# Substitutions in a minibinder against an SMI1/KNR4 family protein

The target is an SMI1/KNR4 family protein from Streptomyces griseochromogenes, possibly a single domain of it: MSDAYSPIPELNQLKEFQDSLGGQFFAPGFELMKYNKGLDWFCGDAPDAYLDRLIPFAYATHSGSYYALWRCDDRTDLATLPVIFFGDEGDLWVEASNLRELFQSLALEPDDPEDRARLASSRQRYLVWLQQNFGLAPLGNSDDVDGENLASYTQRFAVWVSEFASDDLLDDVLSALGVDIPTP

The starting design is a helical minibinder of 64 residues: MSYRQRGLLALLRANSAARLARLHRKDPERSPAEVLFMDLVKRFGKRFSEEALREVVDEYMREQ

Co-folded model of the target and the binder:
Amino acid sequence: MSDAYSPIPELNQLKEFQDSLGGQFFAPGFELMKYNKGLDWFCGDAPDAYLDRLIPFAYATHSGSYYALWRCDDRTDLATLPVIFFGDEGDLWVEASNLRELFQSLALEPDDPEDRARLASSRQRYLVWLQQNFGLAPLGNSDDVDGENLASYTQRFAVWVSEFASDDLLDDVLSALGVDIPTP
Amino acid sequence: MSYRQRGLLALLRANSAARLARLHRKDPERSPAEVLFMDLVKRFGKRFSEEALREVVDEYMREQ
Repeated sequence: MSDAYSPIPELNQLKEFQDSLGGQFFAPGFELMKYNKGLDWFCGDAPDAYLDRLIPFAYATHSGSYYALWRCDDRTDLATLPVIFFGDEGDLWVEASNLRELFQSLALEPDDPEDRARLASSRQRYLVWLQQNFGLAPLGNSDDVDGENLASYTQRFAVWVSEFASDDLLDDVLSALGVDIPTP
Repeated sequence: MSYRQRGLLALLRANSAARLARLHRKDPERSPAEVLFMDLVKRFGKRFSEEALREVVDEYMREQ
């Protein structure tokens, strides 16, 4: 189809699933937005060198936080790029090492009991869909991954984003990411 | 521990020893584990429960 939602087959599959729910959420506040939607950043205008490396694709929370793919290199399989969480209150972290890991994290049971109750049916449909289409389970219960990819991407993202963070915000950005930049 | 907790643990193993030593020197009457825990709650309390952060601290200290 020449008008696919995105150039990323995994996102197109999730878009079809999301559409089948008729506006119901399957994870708290998660909703695919227009692929590569132009965004106003909380701290003002960002340079093109920064924006050209980010592909926003989803609302992450009810409050207006976002997920974006970080084009840390020029790879062609965009589903393998790390996913960055941009929080509406200045939170910032690497959410997942790739899209399939994000999908597994979205399958986690919500911490909030009200969300667990409200989302139970749609979450169960998502779990079935995730298994049937990707052979995947919720993250962390059947996973042998030791977290090294998340840590590596976090350190790399911290170095990259520090080129663009204002002096006033640099310490906050690095603290949110959990990175101490060493000095000789 | 969850995948996200393991990611945090890996990050701490890679680059937190100097920070922890600095923080502990400022608060020498607390154990290094308590100093680290307090730091993680301040920096990551929105992302992780205190129980989750305690598990990460315990695992980090087991190897130290």

The site on the target takes in the strand region around Asp91 to Glu95, a loop and helix running from Leu139 to Gln155, and the stretch from Leu174 to Ile181. It mixes acidic side chains with hydrophobic ones. All structures and effects here come from computation, and none from experiment.

Each round modifies the template, meaning the best design so far. Substituted positions always belong to the binder. The first template is the starting design, which has no reliably predicted placement on the target.

## Round 1: Arg4Phe and Ala14Leu

Arg4Phe and Ala14Leu, both in helix 1, rank worse than the start. They add hydrophobic bulk, but neither design docks convincingly, so there are no trustworthy contacts to explain the difference.

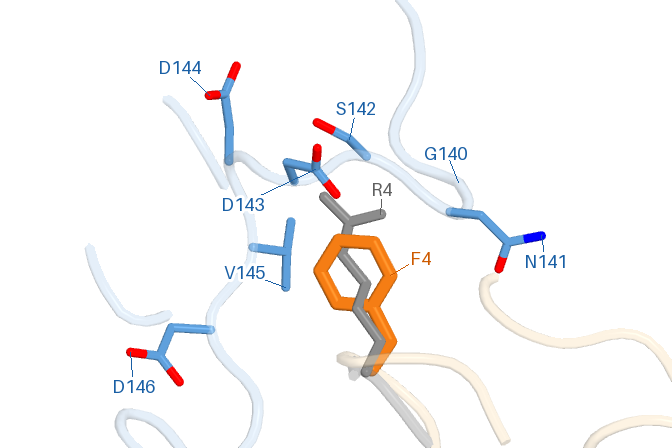
Arg4Phe near target residues Gly140 to Asp146, with the old side chain gray, the new one orange and the target blue. Dashes in these pictures mark polar contacts in a single prediction; the text counts only contacts that most of the models share.

## Round 2: Arg4Ile, Gly7Gln and Arg47Gln

Combining Arg4Ile and Gly7Gln in helix 1 with Arg47Gln in helix 3 ranks worse. Losing two positive charges could be unhelpful against an acidic surface, but the placement is still too uncertain to say. The start remains the template.

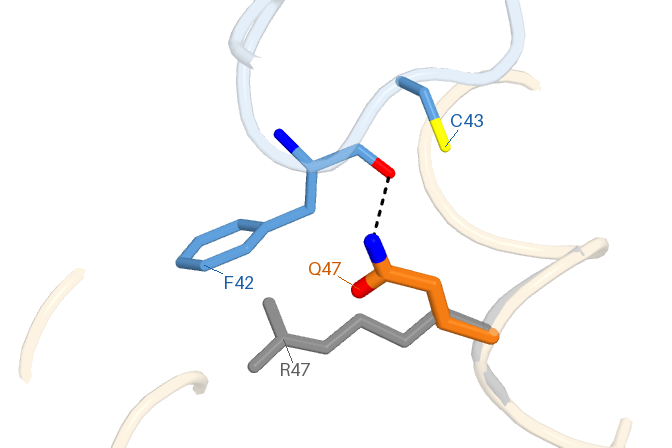
Arg47Gln with the target's Phe42 and Cys43.

## Round 3: Ala17Gly and Ala21Glu

With Ala17Gly and Ala21Glu in helix 2, the design ranks far better and becomes the template. It now has a credible docked position, yet Gly17 only grazes the target's Asp180 and Glu21 makes no lasting contact. So little contact cannot explain the gain. The pair may act indirectly, through the shape of the binder, and their shares cannot be separated.

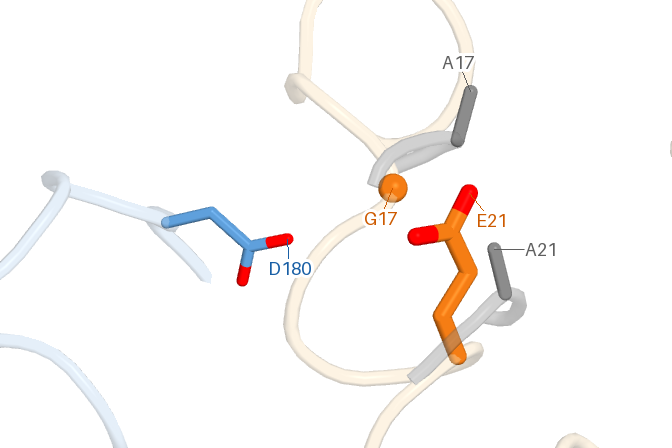
Ala17Gly and Ala21Glu with the target's Asp180.

## Round 4: Phe44Met

Phe44Met, in helix 3, ranks better and is kept. The phenylalanine rests against the target's Leu177 and Gly178, whereas the methionine only brushes those two and Ala176. Since the contact gets lighter, my inference is that a slim, flexible chain lets the surrounding interface settle more easily than a rigid ring does.

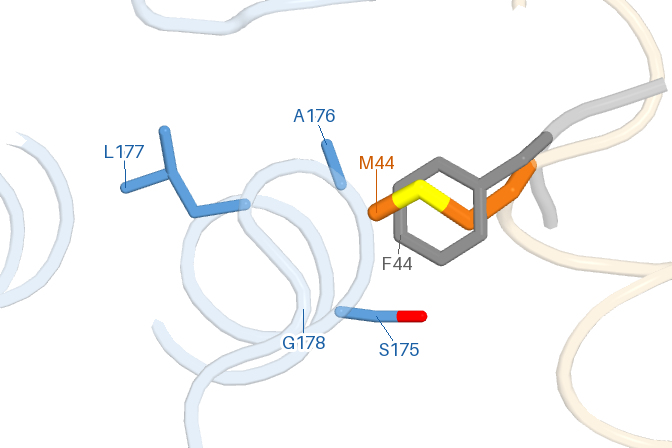
Phe44Met beside target residues Ser175 to Gly178.

## Round 5: Arg4His, Ala10Val and Ala18Ile

Arg4His and Ala10Val in helix 1, together with Ala18Ile in helix 2, rank far worse, and the model no longer places the binder reliably. In the template, Arg4 forms a salt bridge with the target's Glu95, which a shorter, mostly neutral histidine is unlikely to keep. Ala10 lies against the target's Glu148 and Ala18 just reaches its Asp180, so branched side chains could also crowd the interface.

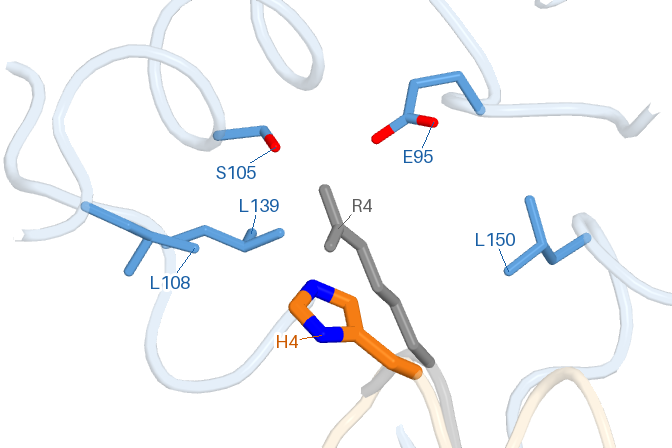
Arg4His with target residues including Glu95, Ser105 and Leu108.

## Round 6: Arg47Met

On its own, Arg47Met ranks far worse, leaving no dependable docking. Arg47 lies against the target's Trp93 and hydrogen-bonds to the backbone of its Val94. Methionine keeps a long aliphatic chain but has neither the charge nor the hydrogen-bond donors, which suggests that the guanidinium group is what suits this strand.

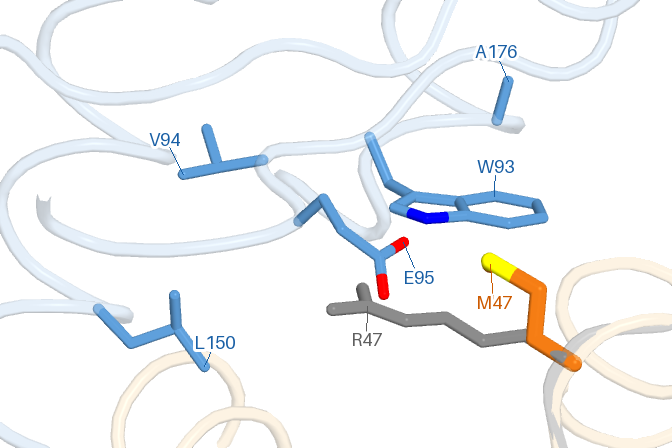
Arg47Met with the target's Trp93, Val94 and Glu95.

## Round 7: Arg6Ile and Arg19Asn

The pair Arg6Ile, in helix 1, and Arg19Asn, in helix 2, ranks far worse, and the placement becomes uncertain. Arg6 hydrogen-bonds to the backbone of the target's Val145 and leans on Val145 and Asp146, while Arg19 lightly meets its Ser175 and Asp180. Both substitutions remove a long cation from beside an aspartate, and either could be responsible.

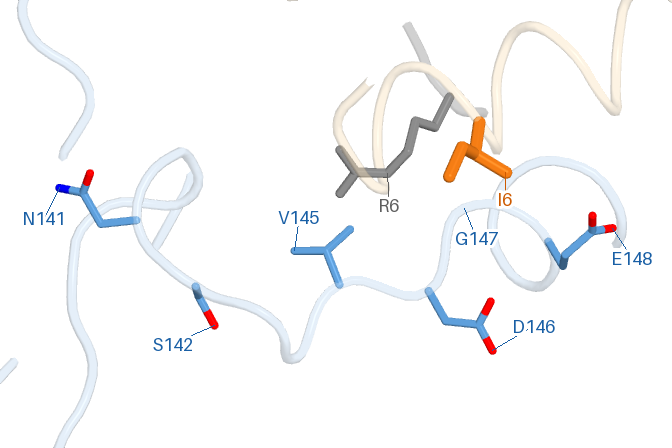
Arg6Ile by the target's Val145, Asp146 and Gly147.

## Round 8: Arg6Gln and Ala10Leu

Arg6Gln with Ala10Leu ranks far worse. This variant stays docked, but Gln6 merely skims the target loop between Ser142 and Gly147, without the arginine's bond to Val145. Leu10 covers the target's Gly147 as well as Glu148, and the binder's Tyr3 and Arg4 pick up contacts with Asp146 and the Glu95 backbone, respectively.

Across the interface, the binder's Arg43 loses a hydrogen bond to Ser175 and its packing against Gly178. The binder may be shifting to accommodate the leucine, though the effect of Gln6 cannot be separated out.

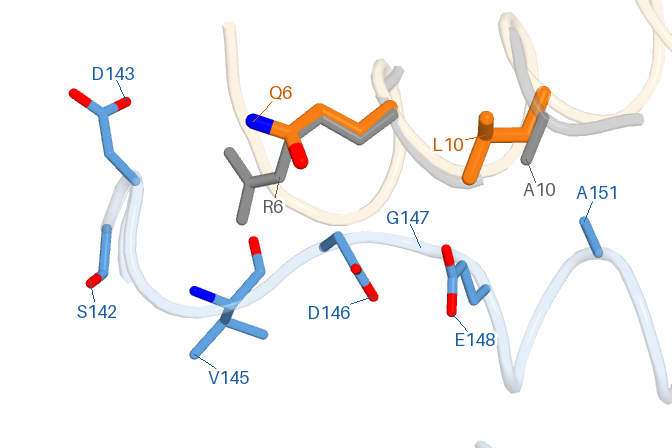
Arg6Gln and Ala10Leu with the target's Val145, Asp146, Gly147 and Glu148.

## Round 9: Tyr3Phe and Arg19Phe

Making Tyr3Phe and Arg19Phe gives a design that ranks far worse and cannot be placed with confidence. Tyr3, in helix 1, nestles among the target's Glu101, Leu139, Asp144, Gly147 and Leu150, and hydrogen-bonds to Ser97, Glu101 and Asp144. Phenylalanine keeps the ring but drops the hydroxyl, a plausible cost in such a polar pocket. The loss of Arg19's charge near Asp180 may contribute too.

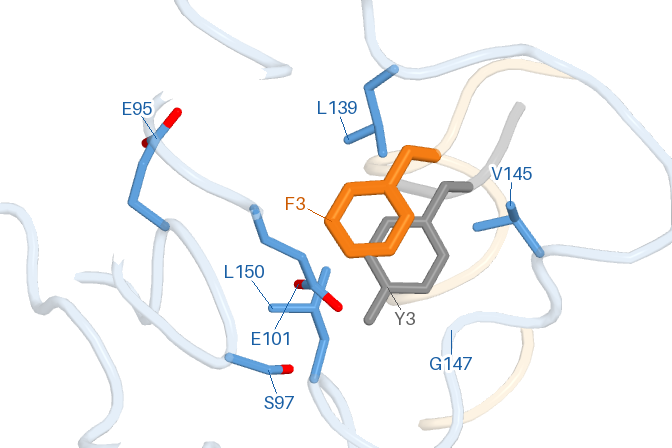
Tyr3Phe among target residues including Ser97, Glu101, Leu139 and Leu150.

## Round 10: Tyr3Leu, Arg6Leu and Ala14Phe

Tyr3Leu, Arg6Leu and Ala14Phe together rank far worse, with no convincing complex. The leucines cannot supply the side-chain hydrogen bonds of Tyr3 and Arg6, and Phe14 puts a large ring where alanine just reaches the target's Gln155. This face of helix 1 appears to need more than hydrophobic surface.

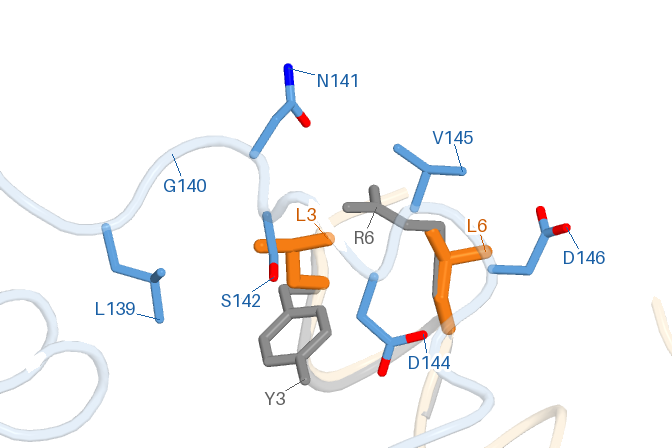
Tyr3Leu and Arg6Leu with the target's Leu139, Asp144, Val145 and Asp146.

## Round 11: Asn15Tyr, Met44Trp and Arg47Met

The combination of Asn15Tyr, Met44Trp and Arg47Met ranks far worse, and the docking is unreliable. Asn15, at the end of helix 1, hydrogen-bonds to the backbone of the target's Gly178 and Asp180 and sits against Val179 and Asp180. Tyrosine is probably too long to do the same, and Trp44 adds bulk near Leu177. However, Arg47Met is damaging enough alone that this round says little about the other two.

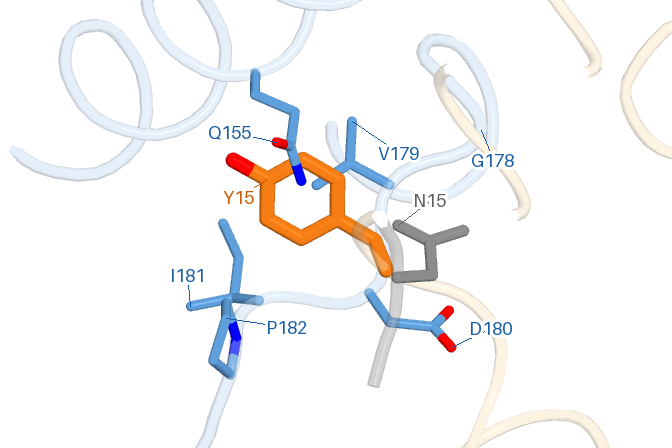
Asn15Tyr with the target's Gly178, Val179 and Asp180.

## Round 12: Ser2Thr, Gly7Ala, Lys46Arg and Val57Ala

Ser2Thr, Gly7Ala, Lys46Arg and Val57Ala rank better as a set, and all four enter the template. Gly7 only grazes the target's Gly147, Leu150 and Ala151, whereas Ala7 sits firmly on the first two. Its methyl group plausibly fills a small gap, and alanine also favors a helix.

In helix 3, Lys46 forms salt bridges with the target's Glu89 and Asp91, while Arg46 pairs with Asp91 and packs against it. Thr2 now just reaches the target's Asn141, and position 57 in helix 4 stays clear of the interface. The binder's Arg19 also settles onto Asp180. No one substitution can be given the credit.

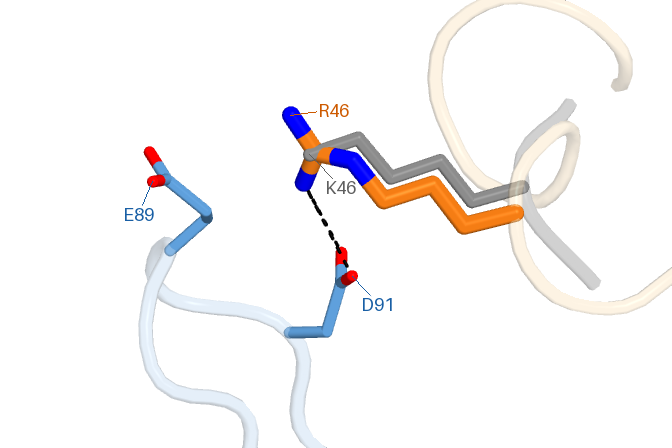
Lys46Arg with the target's Glu89 and Asp91.

## Round 13: Ser16Gly

Ser16Gly, in the loop between helices 1 and 2, ranks far worse. The serine has no persistent target contact, and the glycine only brushes Asp180, so the effect looks indirect. The binder's Arg19 gains a salt bridge with Asp180, but its Asn15 loses both the bond to the Gly178 backbone and its packing on Asp180. Arg43 also lets go of the Ser175 backbone. In this sequence, a more flexible loop may unseat the neighboring Asn15.

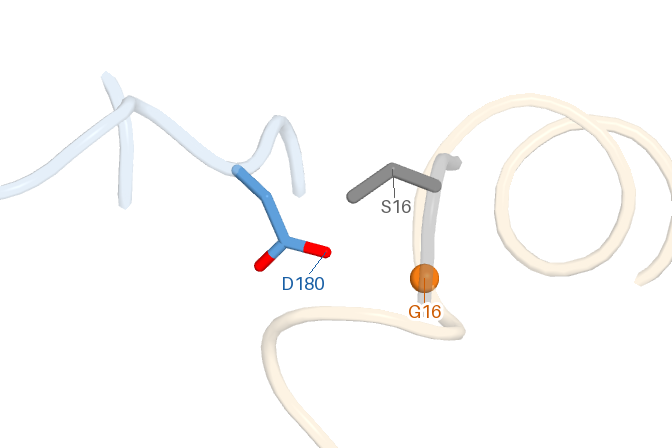
Ser16Gly with the target's Asp180.

## Round 14: Arg43Leu

The single substitution Arg43Leu, in helix 3, ranks far worse. Arg43 hydrogen-bonds to the side chain and backbone of the target's Ser175, packs against Ser175 and Gly178, and forms a salt bridge with Asp180. Leucine retains only the packing on Ser175, and the binder's Arg19 comes off Asp180 as well. New hydrogen bonds from the binder's Arg6, Asn15 and Ser16 do not compensate, which suggests that position 43 needs reach and positive charge.

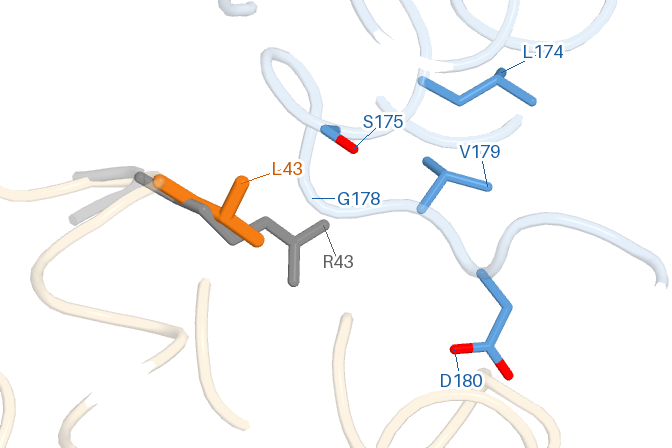
Arg43Leu with the target's Ser175, Gly178 and Asp180.

## Round 15: Arg4Asn, Ala14Arg, Met44Gln and Arg47Tyr

With Arg4Asn, Ala14Arg, Met44Gln and Arg47Tyr, the design ranks far worse and has no clear position on the target. It gives up Arg4, which now engages the target's Glu95 and Ser105, and Arg47, which holds Trp93 and Val94. Those losses seem likelier causes than changes to the light contacts of Ala14 and Met44, but the four are confounded.

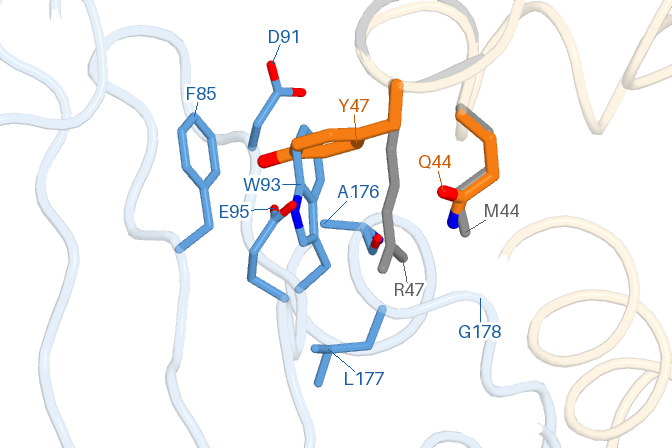
Arg47Tyr and Met44Gln with target residues including Trp93, Glu95 and Leu177.

## Round 16: Arg4Ala and Arg19Gln

Arg4Ala paired with Arg19Gln ranks far worse, and confidence in the docking is lost. Alanine can make neither Arg4's salt bridge to the target's Glu95 nor its hydrogen bond to Ser105. Glutamine replaces the cation lying against Asp180 with a neutral amide. Both plausibly weaken the charge match with the target.

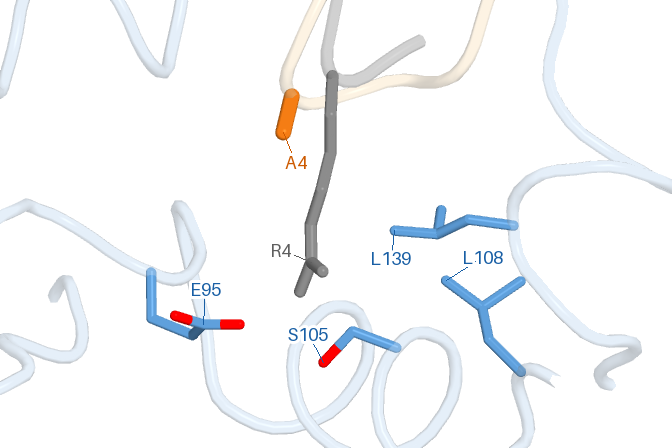
Arg4Ala with the target's Glu95, Ser105, Leu108 and Leu139.

## Round 17: Ala7Val and Ala14Ile

Ala7Val and Ala14Ile rank far worse, leaving the complex poorly defined. Ala7 fits against the target's Gly147 and Leu150, and Ala14 is just within reach of its Gln155. Beta-branched residues are bulky close to the backbone and less comfortable in a helix, so one or both may hold helix 1 off the target.

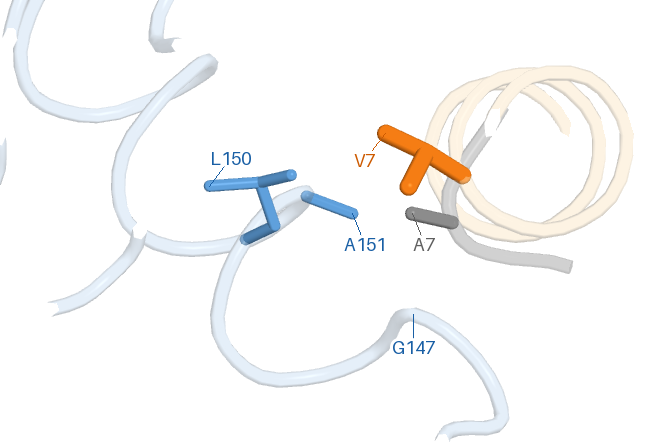
Ala7Val with the target's Gly147, Leu150 and Ala151.

## Round 18: Ser16Gly, Arg19Lys and Lys42Glu

Together, Ser16Gly, Arg19Lys and Lys42Glu rank better and are adopted. Lys19 keeps the arginine's packing on the target's Asp180 and adds a salt bridge. Positions 16 and 42 make no sustained target contact before or after. The binder's Arg43 loses its hydrogen bonds to Ser175, so these seem dispensable here.

Ser16Gly alone ranks far worse, so Lys19, Glu42 or both must change its context. A salt bridge from position 19 is not the whole explanation, since round 13 has one too. Here, though, Asn15 keeps its backbone hydrogen bonds, which may be the important difference.

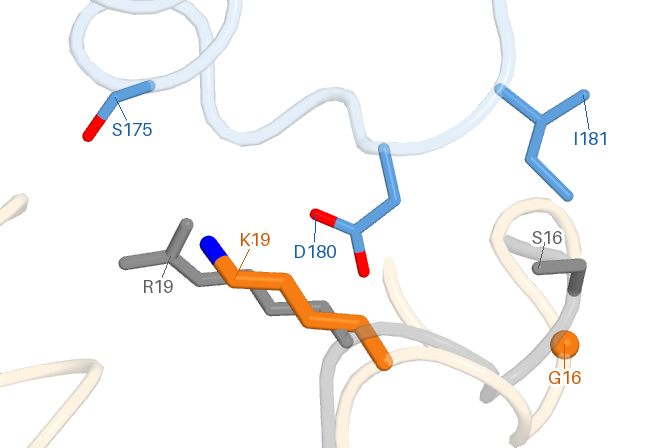
Arg19Lys and Ser16Gly with the target's Ser175, Asp180 and Ile181.

## The resulting design

The round 18 design is the best overall, ranking far better than the start, with a confidently predicted interface: MTYRQRALLALLRANGGAKLERLHRKDPERSPAEVLFMDLVERMGRRFSEEALREVADEYMREQ

It carries Ser2Thr, Gly7Ala, Ser16Gly, Ala17Gly, Arg19Lys, Ala21Glu, Lys42Glu, Phe44Met, Lys46Arg and Val57Ala.

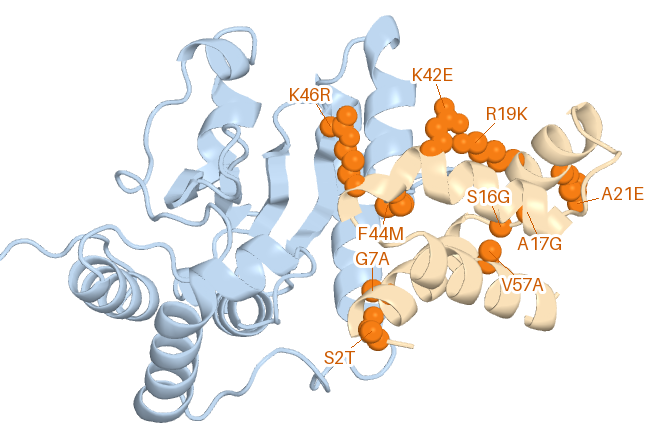
The whole final complex, with the target pale blue, the binder pale orange and side chains that differ from the start as orange spheres.

## What this target wants from a binder

The predictions favor long, positively charged side chains facing the target's acidic residues and exposed backbone. The clearest cases, each tested singly, are binder Arg47 at Trp93 and Val94, and Arg43 at Asp180. Arg4 pairs with the target's Glu95, Lys19 with Asp180, and Arg46 with both Glu89 and Asp91 in the final model, while Arg6 rests on Asp146. The evidence for these four comes from combined substitutions.

Along helix 1, the models favor a tyrosine at position 3, hydrogen-bonding to the target's Glu101 and Asp144, and an asparagine at 15 for the backbone of Gly178 and Asp180. Leu11, never varied, provides hydrophobic packing on the target's Thr154, Gln155, Gly178 and Val179. Alanine appears to suit positions 7, 10 and 14, and methionine is preferred to phenylalanine at 44.

The changes to avoid, on these predictions, are neutral replacements for the interface cations and bulky or branched residues where helix 1 runs close to the target. Positions 16, 17 and 21 are best judged together with their neighbors, since changes there can move the ranking a long way while making almost no contact of their own.